Nanobody variants against ApaG

The target is the bacterial protein ApaG: MAADHEYSATTRSIMVAVRPFYVDDQSSPEDGQFVFAYRIRIENHGDETVQLRARHWRIIDGLGRLQEVRGAGVVGEQPVLAPGESFEYTSGAPLTTPSGIMGGSYQMESAGGETFEVQIPTFSLDSPHATHTIN

The starting nanobody, numbered sequentially along its chain: EVQLVESGGGLVQPGGSLTLSCAASGSIFTLSTLAWYRQAPGKKRELVAGIDFLGTPRYADSVKGRFTISRDNAKNSVYLQMNSLRAEDTAVYYCAVSEPFEGEPSHWGQGTLVTVSS

Structure prediction before any mutation:
Amino acid sequence: MAADHEYSATTRSIMVAVRPFYVDDQSSPEDGQFVFAYRIRIENHGDETVQLRARHWRIIDGLGRLQEVRGAGVVGEQPVLAPGESFEYTSGAPLTTPSGIMGGSYQMESAGGETFEVQIPTFSLDSPHATHTIN
Amino acid sequence: EVQLVESGGGLVQPGGSLTLSCAASGSIFTLSTLAWYRQAPGKKRELVAGIDFLGTPRYADSVKGRFTISRDNAKNSVYLQMNSLRAEDTAVYYCAVSEPFEGEPSHWGQGTLVTVSS
């Protein structure tokens, strides 16, 4: 079950697509180090300009442990998206379990100053080292 | 721990070119975004260019079209090709790596000085 899936969600005409994948050459399963990456595309299909201000991640590992991450922007940027514009980036997700789940939201600001949340689709982080339901 | 070592700075004439290099090392270096920042005297440190794990570059408006960022994942290295240099490009240039989950830069090199003058 290699990660070639794209997950998507749309909030107020802002589409967020996520493509997760396992990074084998940066992982060390024997040391409990499982590195994932995810490529995100954010598309503004609406009629107003928005700016990404902050992110909030919820990460649940294979043992059910929750990690939350909040911060300004994404990868050091707060992109401004006019109608029809998009922004794409890749970031990493190091876990100590061979699988996990991520989801969250972006805080967006409209041209009029209103803030609102845009949902990030919940997606799985899968590696070839994960225990399958066969057990 | 991540260590970042910049090199390639120096004195160059206006209109000239220079290539900066940054070698990353350490126990875990799996971050998807590497970046160059610069700090001129009396100014705040500013983003110059960034490049994610897939090689997608981003540039500050002030350098777009003149600078090119690239990375070599096999060598854990990032490069900044600087062309058409101007006096206002004079600064200490820093290599940086962002924390996981789209974090702000958390690890910085010591910097390499670029001076553009006649």
């Amino acid at each position: 079950m290699a990660a070639d899936h794209e997950y998507s969600a749309t909030t107020r005409s802002i589409m967020v697509a996520v493509r997760p994948f396992y990074v084998d050459d940066q992982s060390s399963p024997e040391d409990g180090q499982f590195v994932f990456a995810y490529r995100i595309r954010i598309e503004n299909h609406g009629d107003e300009t928005v700016q990404l201000r902050a992110r909030h991640w919820r990460i649940i590992d294979g043992l059910g442990r929750l990690q939350e991450v909040r911060g300004a922007g994404v990868v050091g940027e707060q992109p401004v998206l006019a109608p029809g514009e998009s922004f794409e980036y890749t970031s990493g997700a190091p876990l100590t379990t061979p699988s996990g789940i991520m989801g969250g939201s972006y805080q967006m600001e409209s041209a009029g100053g209103e803030t609102f949340e845009v949902q990030i689709p919940t997606f799985s982080l899968d590696s070839p080292h994960a225990t399958h339901t066969i057990n | 721990e991540v260590q970042l070592v910049e090199s390639g700075g120096g004195l160059v004439q206006p209109g000239g070119s220079l290539t900066l290099s940054c070698a990353a090392s350490g126990s875990i270096f799996t971050l998807s975004t590497l970046a160059w920042y610069r700090q001129a005297p009396g100014k705040k440190r500013e983003l110059v260019a960034g490049i994610d794990f897939l090689g997608t570059p981003r540039y500050a408006d002030s350098v777009k079209g003149r600078f090119t960022i690239s990375r070599d994942n096999a060598k854990n290295s990032v490069y900044l090709q600087m062309n058409s240099l101007r006096a206002e490009d004079t600064a200490v240039y820093y290599c940086a790596v962002s924390e996981p989950f789209e974090g702000e830069p958390s690890h910085w090199g010591q910097g390499t000085l670029v001076t553009v003058s006649s």

All structures and binding outcomes here are computed predictions, and none has been measured.

Round 1. Is E102S, in the binder's CDR3 loop, bad news for binding?

Prediction: Neither good nor bad, so the start remains the working design. Glu102 hydrogen-bonds to target Tyr38, Trp57 and Tyr89. Serine loses Trp57 and some packing but keeps both tyrosine bonds and the backbone bonds to target Arg55, Val75 and Ser91, which may be enough.

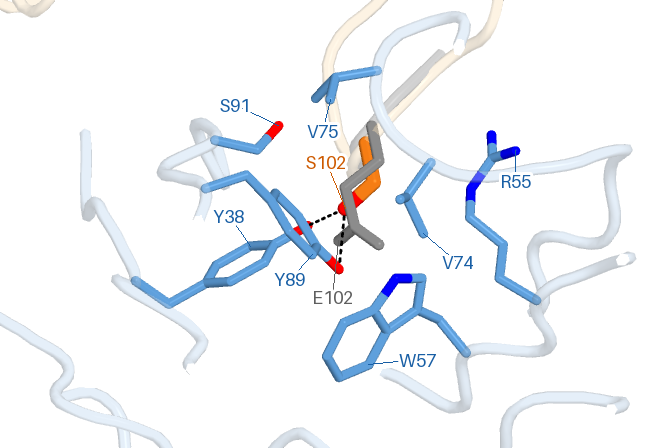
E102S, with the old side chain gray, the new one orange and target residues, including Tyr38, Trp57 and Tyr89, blue. These views use one predicted model apiece and draw its polar contacts as dashes; a bond that most other predictions lack is treated as absent in the text.

Round 2. Does R58F, in CDR2, damage binding?

Prediction: It does; binding suffers. Arg58 forms a salt bridge with target Glu77, rests against Phe87 and hydrogen-bonds to the Glu88 backbone. Phenylalanine can supply neither polar contact, and the variant cannot be placed reliably.

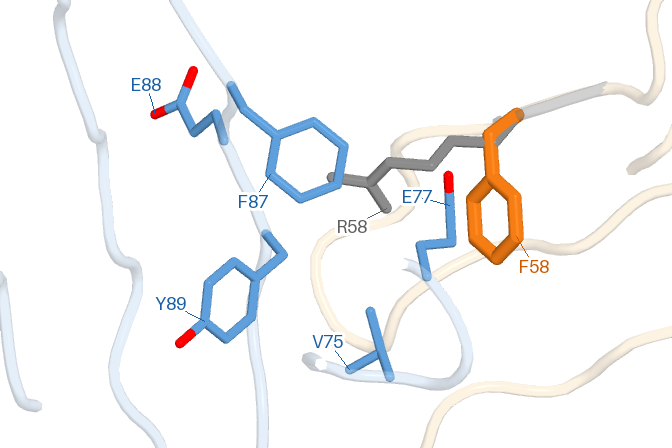
R58F laid onto the earlier pose, near target Glu77, Phe87 and Glu88.

Round 3. True or false: would D52F, in CDR2, cost some binding?

Prediction: True, some binding is lost. Asp52 only grazes target Thr90. A bulky ring may not fit there, but the variant's position is too uncertain to tell.

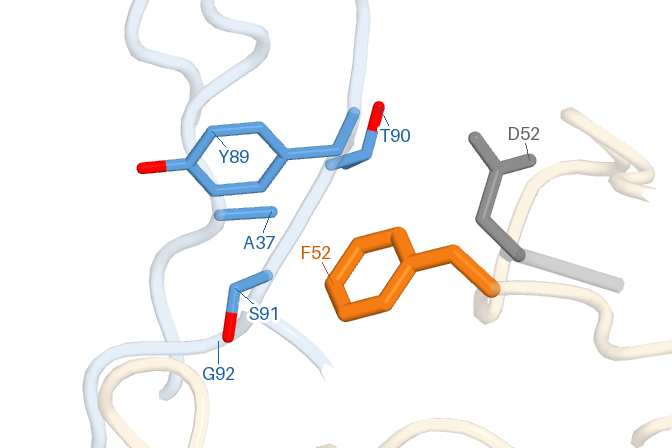
D52F near target Ala37, Thr90 and Ser91.

Round 4. Would R58Q strengthen the binder's grip?

Prediction: No, binding stays roughly where it was, and Arg58 remains. Glutamine loses all of arginine's contacts, while binder Asn73 now meets target Gln26. The contacts do not clearly explain why losing the salt bridge costs so little.

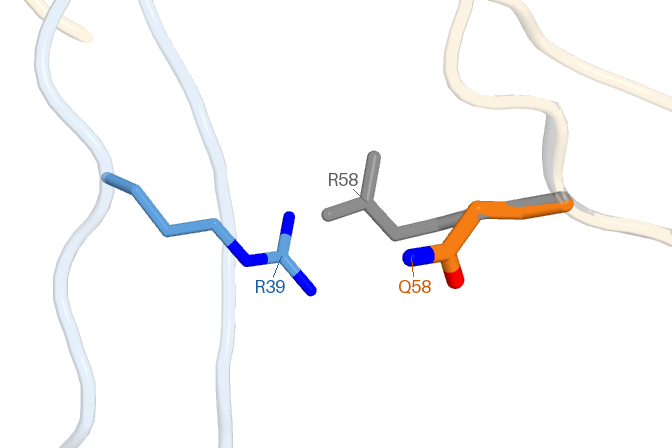
R58Q near target Arg39, with the old binder laid onto the new pose.

Round 5. Does the R58Y variant retain less affinity than the working design?

Prediction: Yes, it retains less. Tyrosine merely brushes target Val75 and Glu77, and its neutral ring cannot replace the salt bridge.

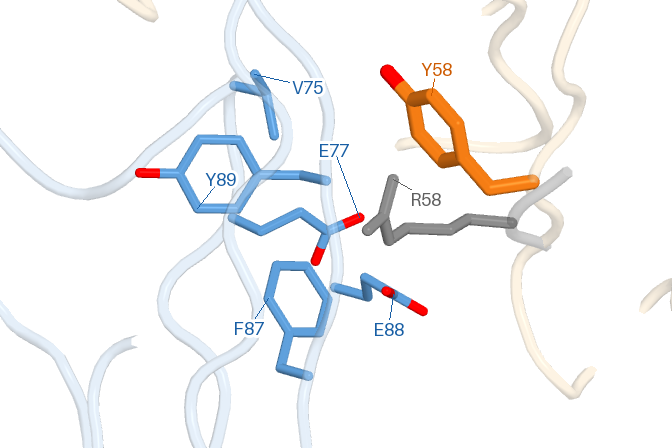
R58Y near target Val75, Glu77 and Phe87.

Round 6. Is F101Q, in CDR3, bad news for binding?

Prediction: Yes, it is. Phe101 lies against a hydrophobic patch of target Ile59, Val69, Ala93, Pro94 and Met102. Polar glutamine probably covers this poorly, though no dependable model of that complex emerges.

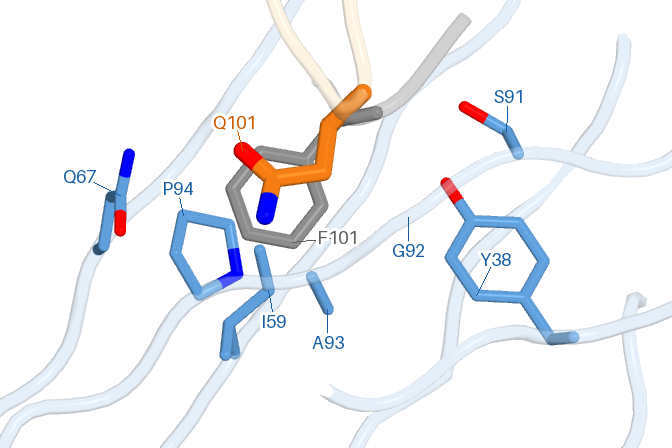
F101Q near target Ile59, Ala93 and Pro94.

Round 7. Does T33I, in CDR1, damage binding?

Prediction: It doesn't; binding is stable. Thr33 scarcely reaches target Thr90, whereas isoleucine leans on target Val75. Binder Leu31, Asp52 and Phe53 also gain contacts, but these bring no clear benefit, and Thr33 stays.

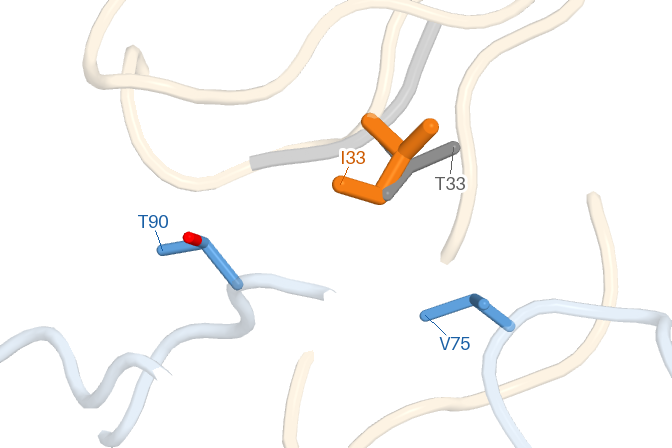
T33I near target Val75 and Thr90.

Round 8. True or false: would F53I, in CDR2, cost some binding?

Prediction: False; it gains binding, and F53I enters the working design. The side chain trades target Val23 for Gln26. Binder Asp52 and Thr56 gain hydrogen bonds to target Thr90 and Arg39, respectively, and binder Leu54 meets target Ala37, although Arg58 leaves target Phe87. The benefit may come from the whole loop settling differently.

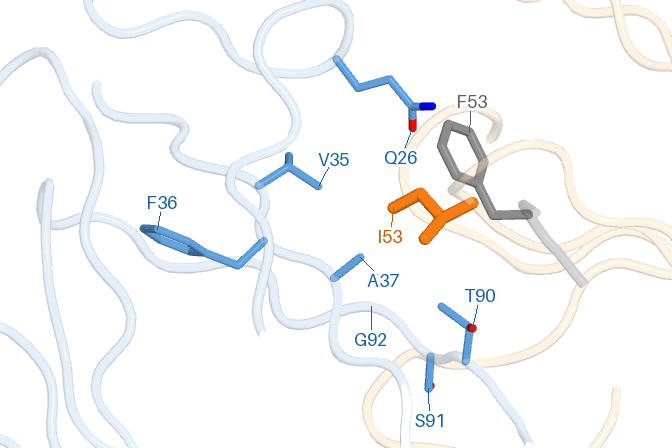
F53I near target Gln26, Ala37 and Thr90.

Round 9. With Ile53 in place, would R58Y strengthen the grip?

Prediction: No, it weakens the grip. Arginine's salt bridge to target Glu77 disappears, and tyrosine finds no lasting contact in return.

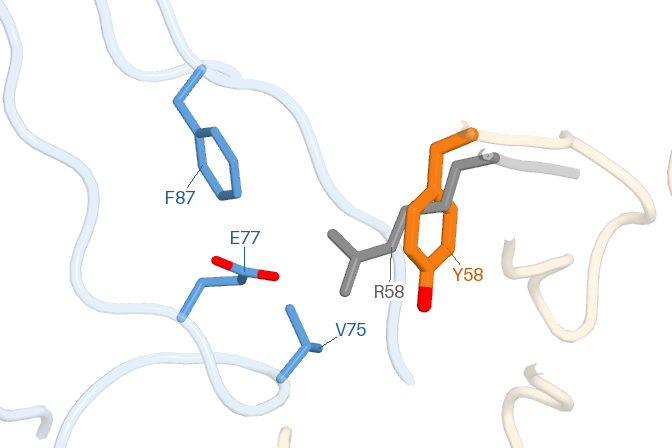
R58Y beside target Val75, Glu77 and Phe87.

Round 10. Does the E102W variant retain less affinity than the working design?

Prediction: Yes, far less. Glu102 nestles among target Tyr38, Arg55, Trp57 and Tyr89, while the variant has no trustworthy placement. Since serine is tolerated in round 1, tryptophan's bulk is a likelier cause than the lost charge.

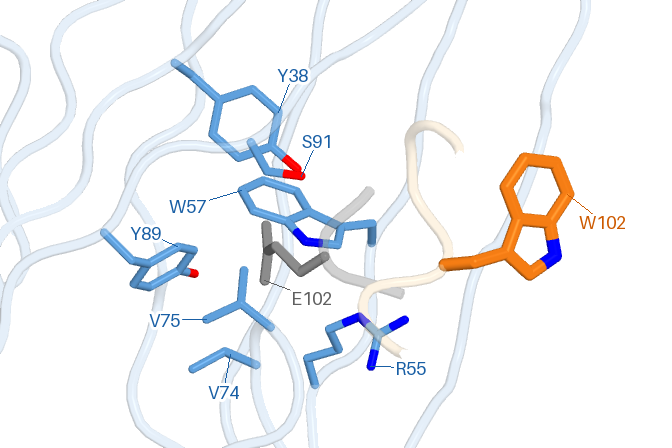
E102W laid onto the earlier pose, among target Tyr38, Arg55, Trp57 and Tyr89.

Round 11. Is S98I, in CDR3, bad news for binding?

Prediction: No, it's good news, and S98I joins the working design. Ser98 has no stable partner, but isoleucine reaches target Val75, plausibly burying nonpolar surface. Binder Leu47 and Arg58 gain contacts with target Glu77 and Phe87, respectively, and Glu102 forms a salt bridge with target Arg55. Binder Asp52, Ile53 and Leu54 each lose a contact.

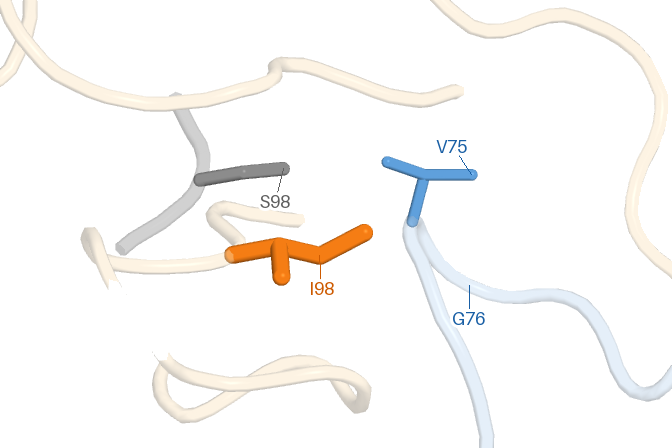
S98I near target Val75 and Gly76.

Round 12. Does E99G, in CDR3, damage binding?

Prediction: It does; binding suffers badly. Glu99 has no persistent target contact, and glycine only skims target Ser91, so direct contacts do not explain the drop. Glycine's flexibility may unsettle the loop. Elsewhere, binder Leu31, Leu47 and Arg58 lose packing, while Asp52 and Ile53 gain contacts.

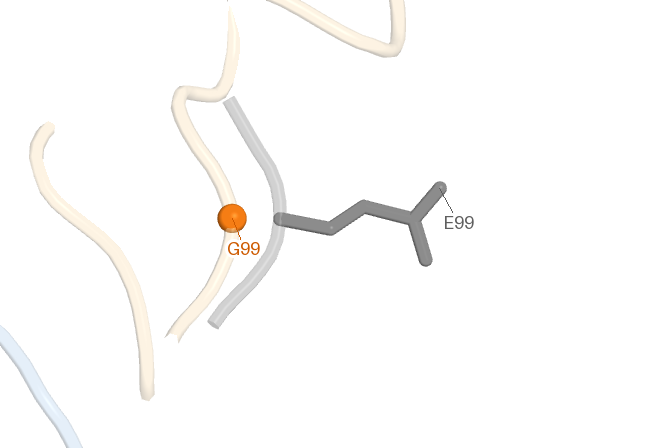
E99G, with no target residue close enough to draw.

Round 13. True or false: with Ile53 and Ile98 in place, would R58Q cost some binding?

Prediction: True, some binding is lost. Glutamine keeps the hydrogen bond to the target's Glu88 backbone but gives up the Glu77 salt bridge and the Phe87 contact. The same change is neutral in round 4, so arginine's value seems to depend on the rest of the binder.

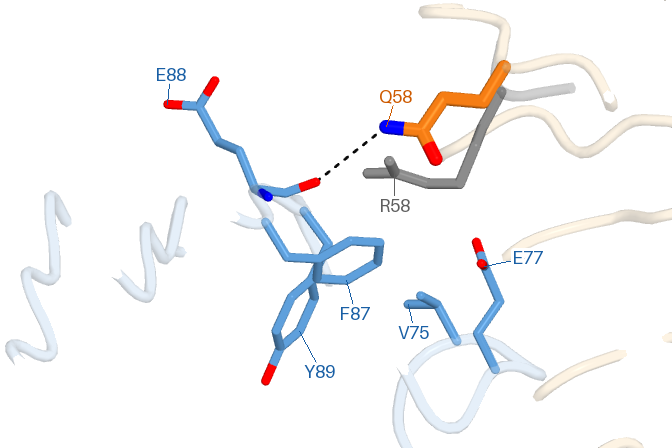
R58Q near target Glu77, Phe87 and Glu88.

Round 14. Would F101Y strengthen the grip?

Prediction: No, binding stays about level, and Phe101 remains. Tyrosine covers the same hydrophobic patch and adds a hydrogen bond to the target's Pro94 backbone. The shared aromatic ring appears to be what matters.

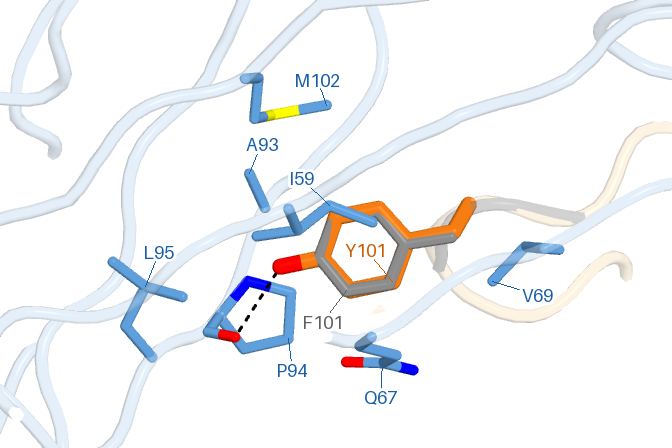
F101Y near target Ile59, Val69, Pro94 and Met102.

Round 15. Does the I53F variant retain less affinity than the working design?

Prediction: No, it holds more, and Phe53 is carried forward. Ile53 touches target Gly92 and bonds through its backbone to target Gln26. Phenylalanine loses that bond but spreads across target Val23, Val35, Ala37, Ser91 and Gly92. This reverses round 8, suggesting that Ile98 helps seat the binder where the larger ring can use this surface.

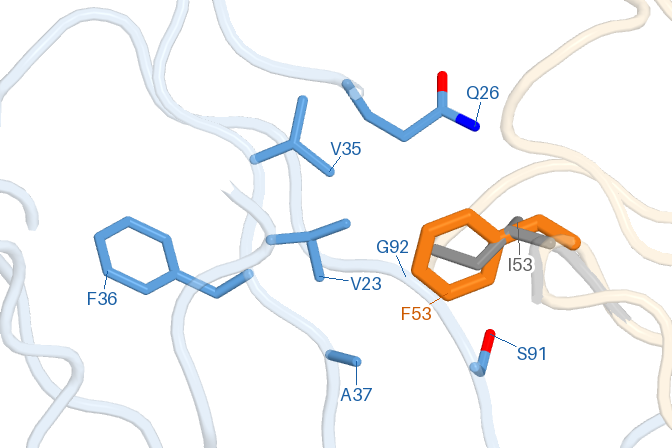
I53F near target Val23, Val35, Ala37 and Gly92.

Round 16. Is F53L bad news for binding?

Prediction: Neither good nor bad, so Phe53 stays. Leucine keeps target Ser91 and Gly92 but loses Val23, Val35 and Ala37. A hydrogen bond from its backbone to target Gln26 may compensate.

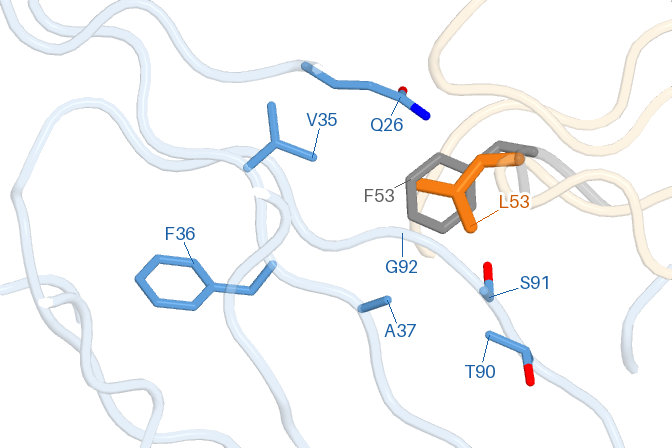
F53L near target Gln26, Ser91 and Gly92.

The best design of the series differs from the start only by S98I, and is predicted to bind far better: EVQLVESGGGLVQPGGSLTLSCAASGSIFTLSTLAWYRQAPGKKRELVAGIDFLGTPRYADSVKGRFTISRDNAKNSVYLQMNSLRAEDTAVYYCAVIEPFEGEPSHWGQGTLVTVSS

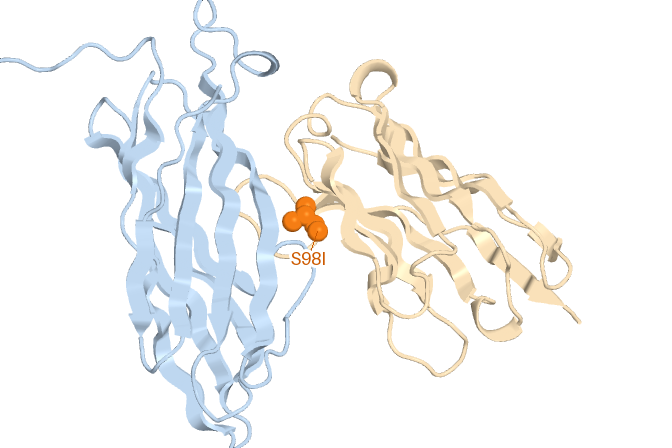
The whole final complex, with the target pale blue, the binder pale orange and the S98I side chain as orange spheres.

What does ApaG want from a binder? In CDR3, the predictions favor isoleucine at 98 against target Val75, and an aromatic ring at 101 on the patch around target Ile59 and Pro94. At 102 they favor a polar residue of modest size: glutamate pairs with target Arg55 in the best design, and serine does about as well as glutamate in the starting one. In CDR2, they favor arginine at 58 facing target Glu77 and, once Ile98 is present, phenylalanine or leucine at 53.

The predictions argue against aromatic rings at binder position 58, phenylalanine at 52 and glutamine at 101, and most strongly against tryptophan at 102 and glycine at 99. Glutamine at 58 and isoleucine at 53 fare differently as the binder changes, so both positions are worth rechecking after a change elsewhere.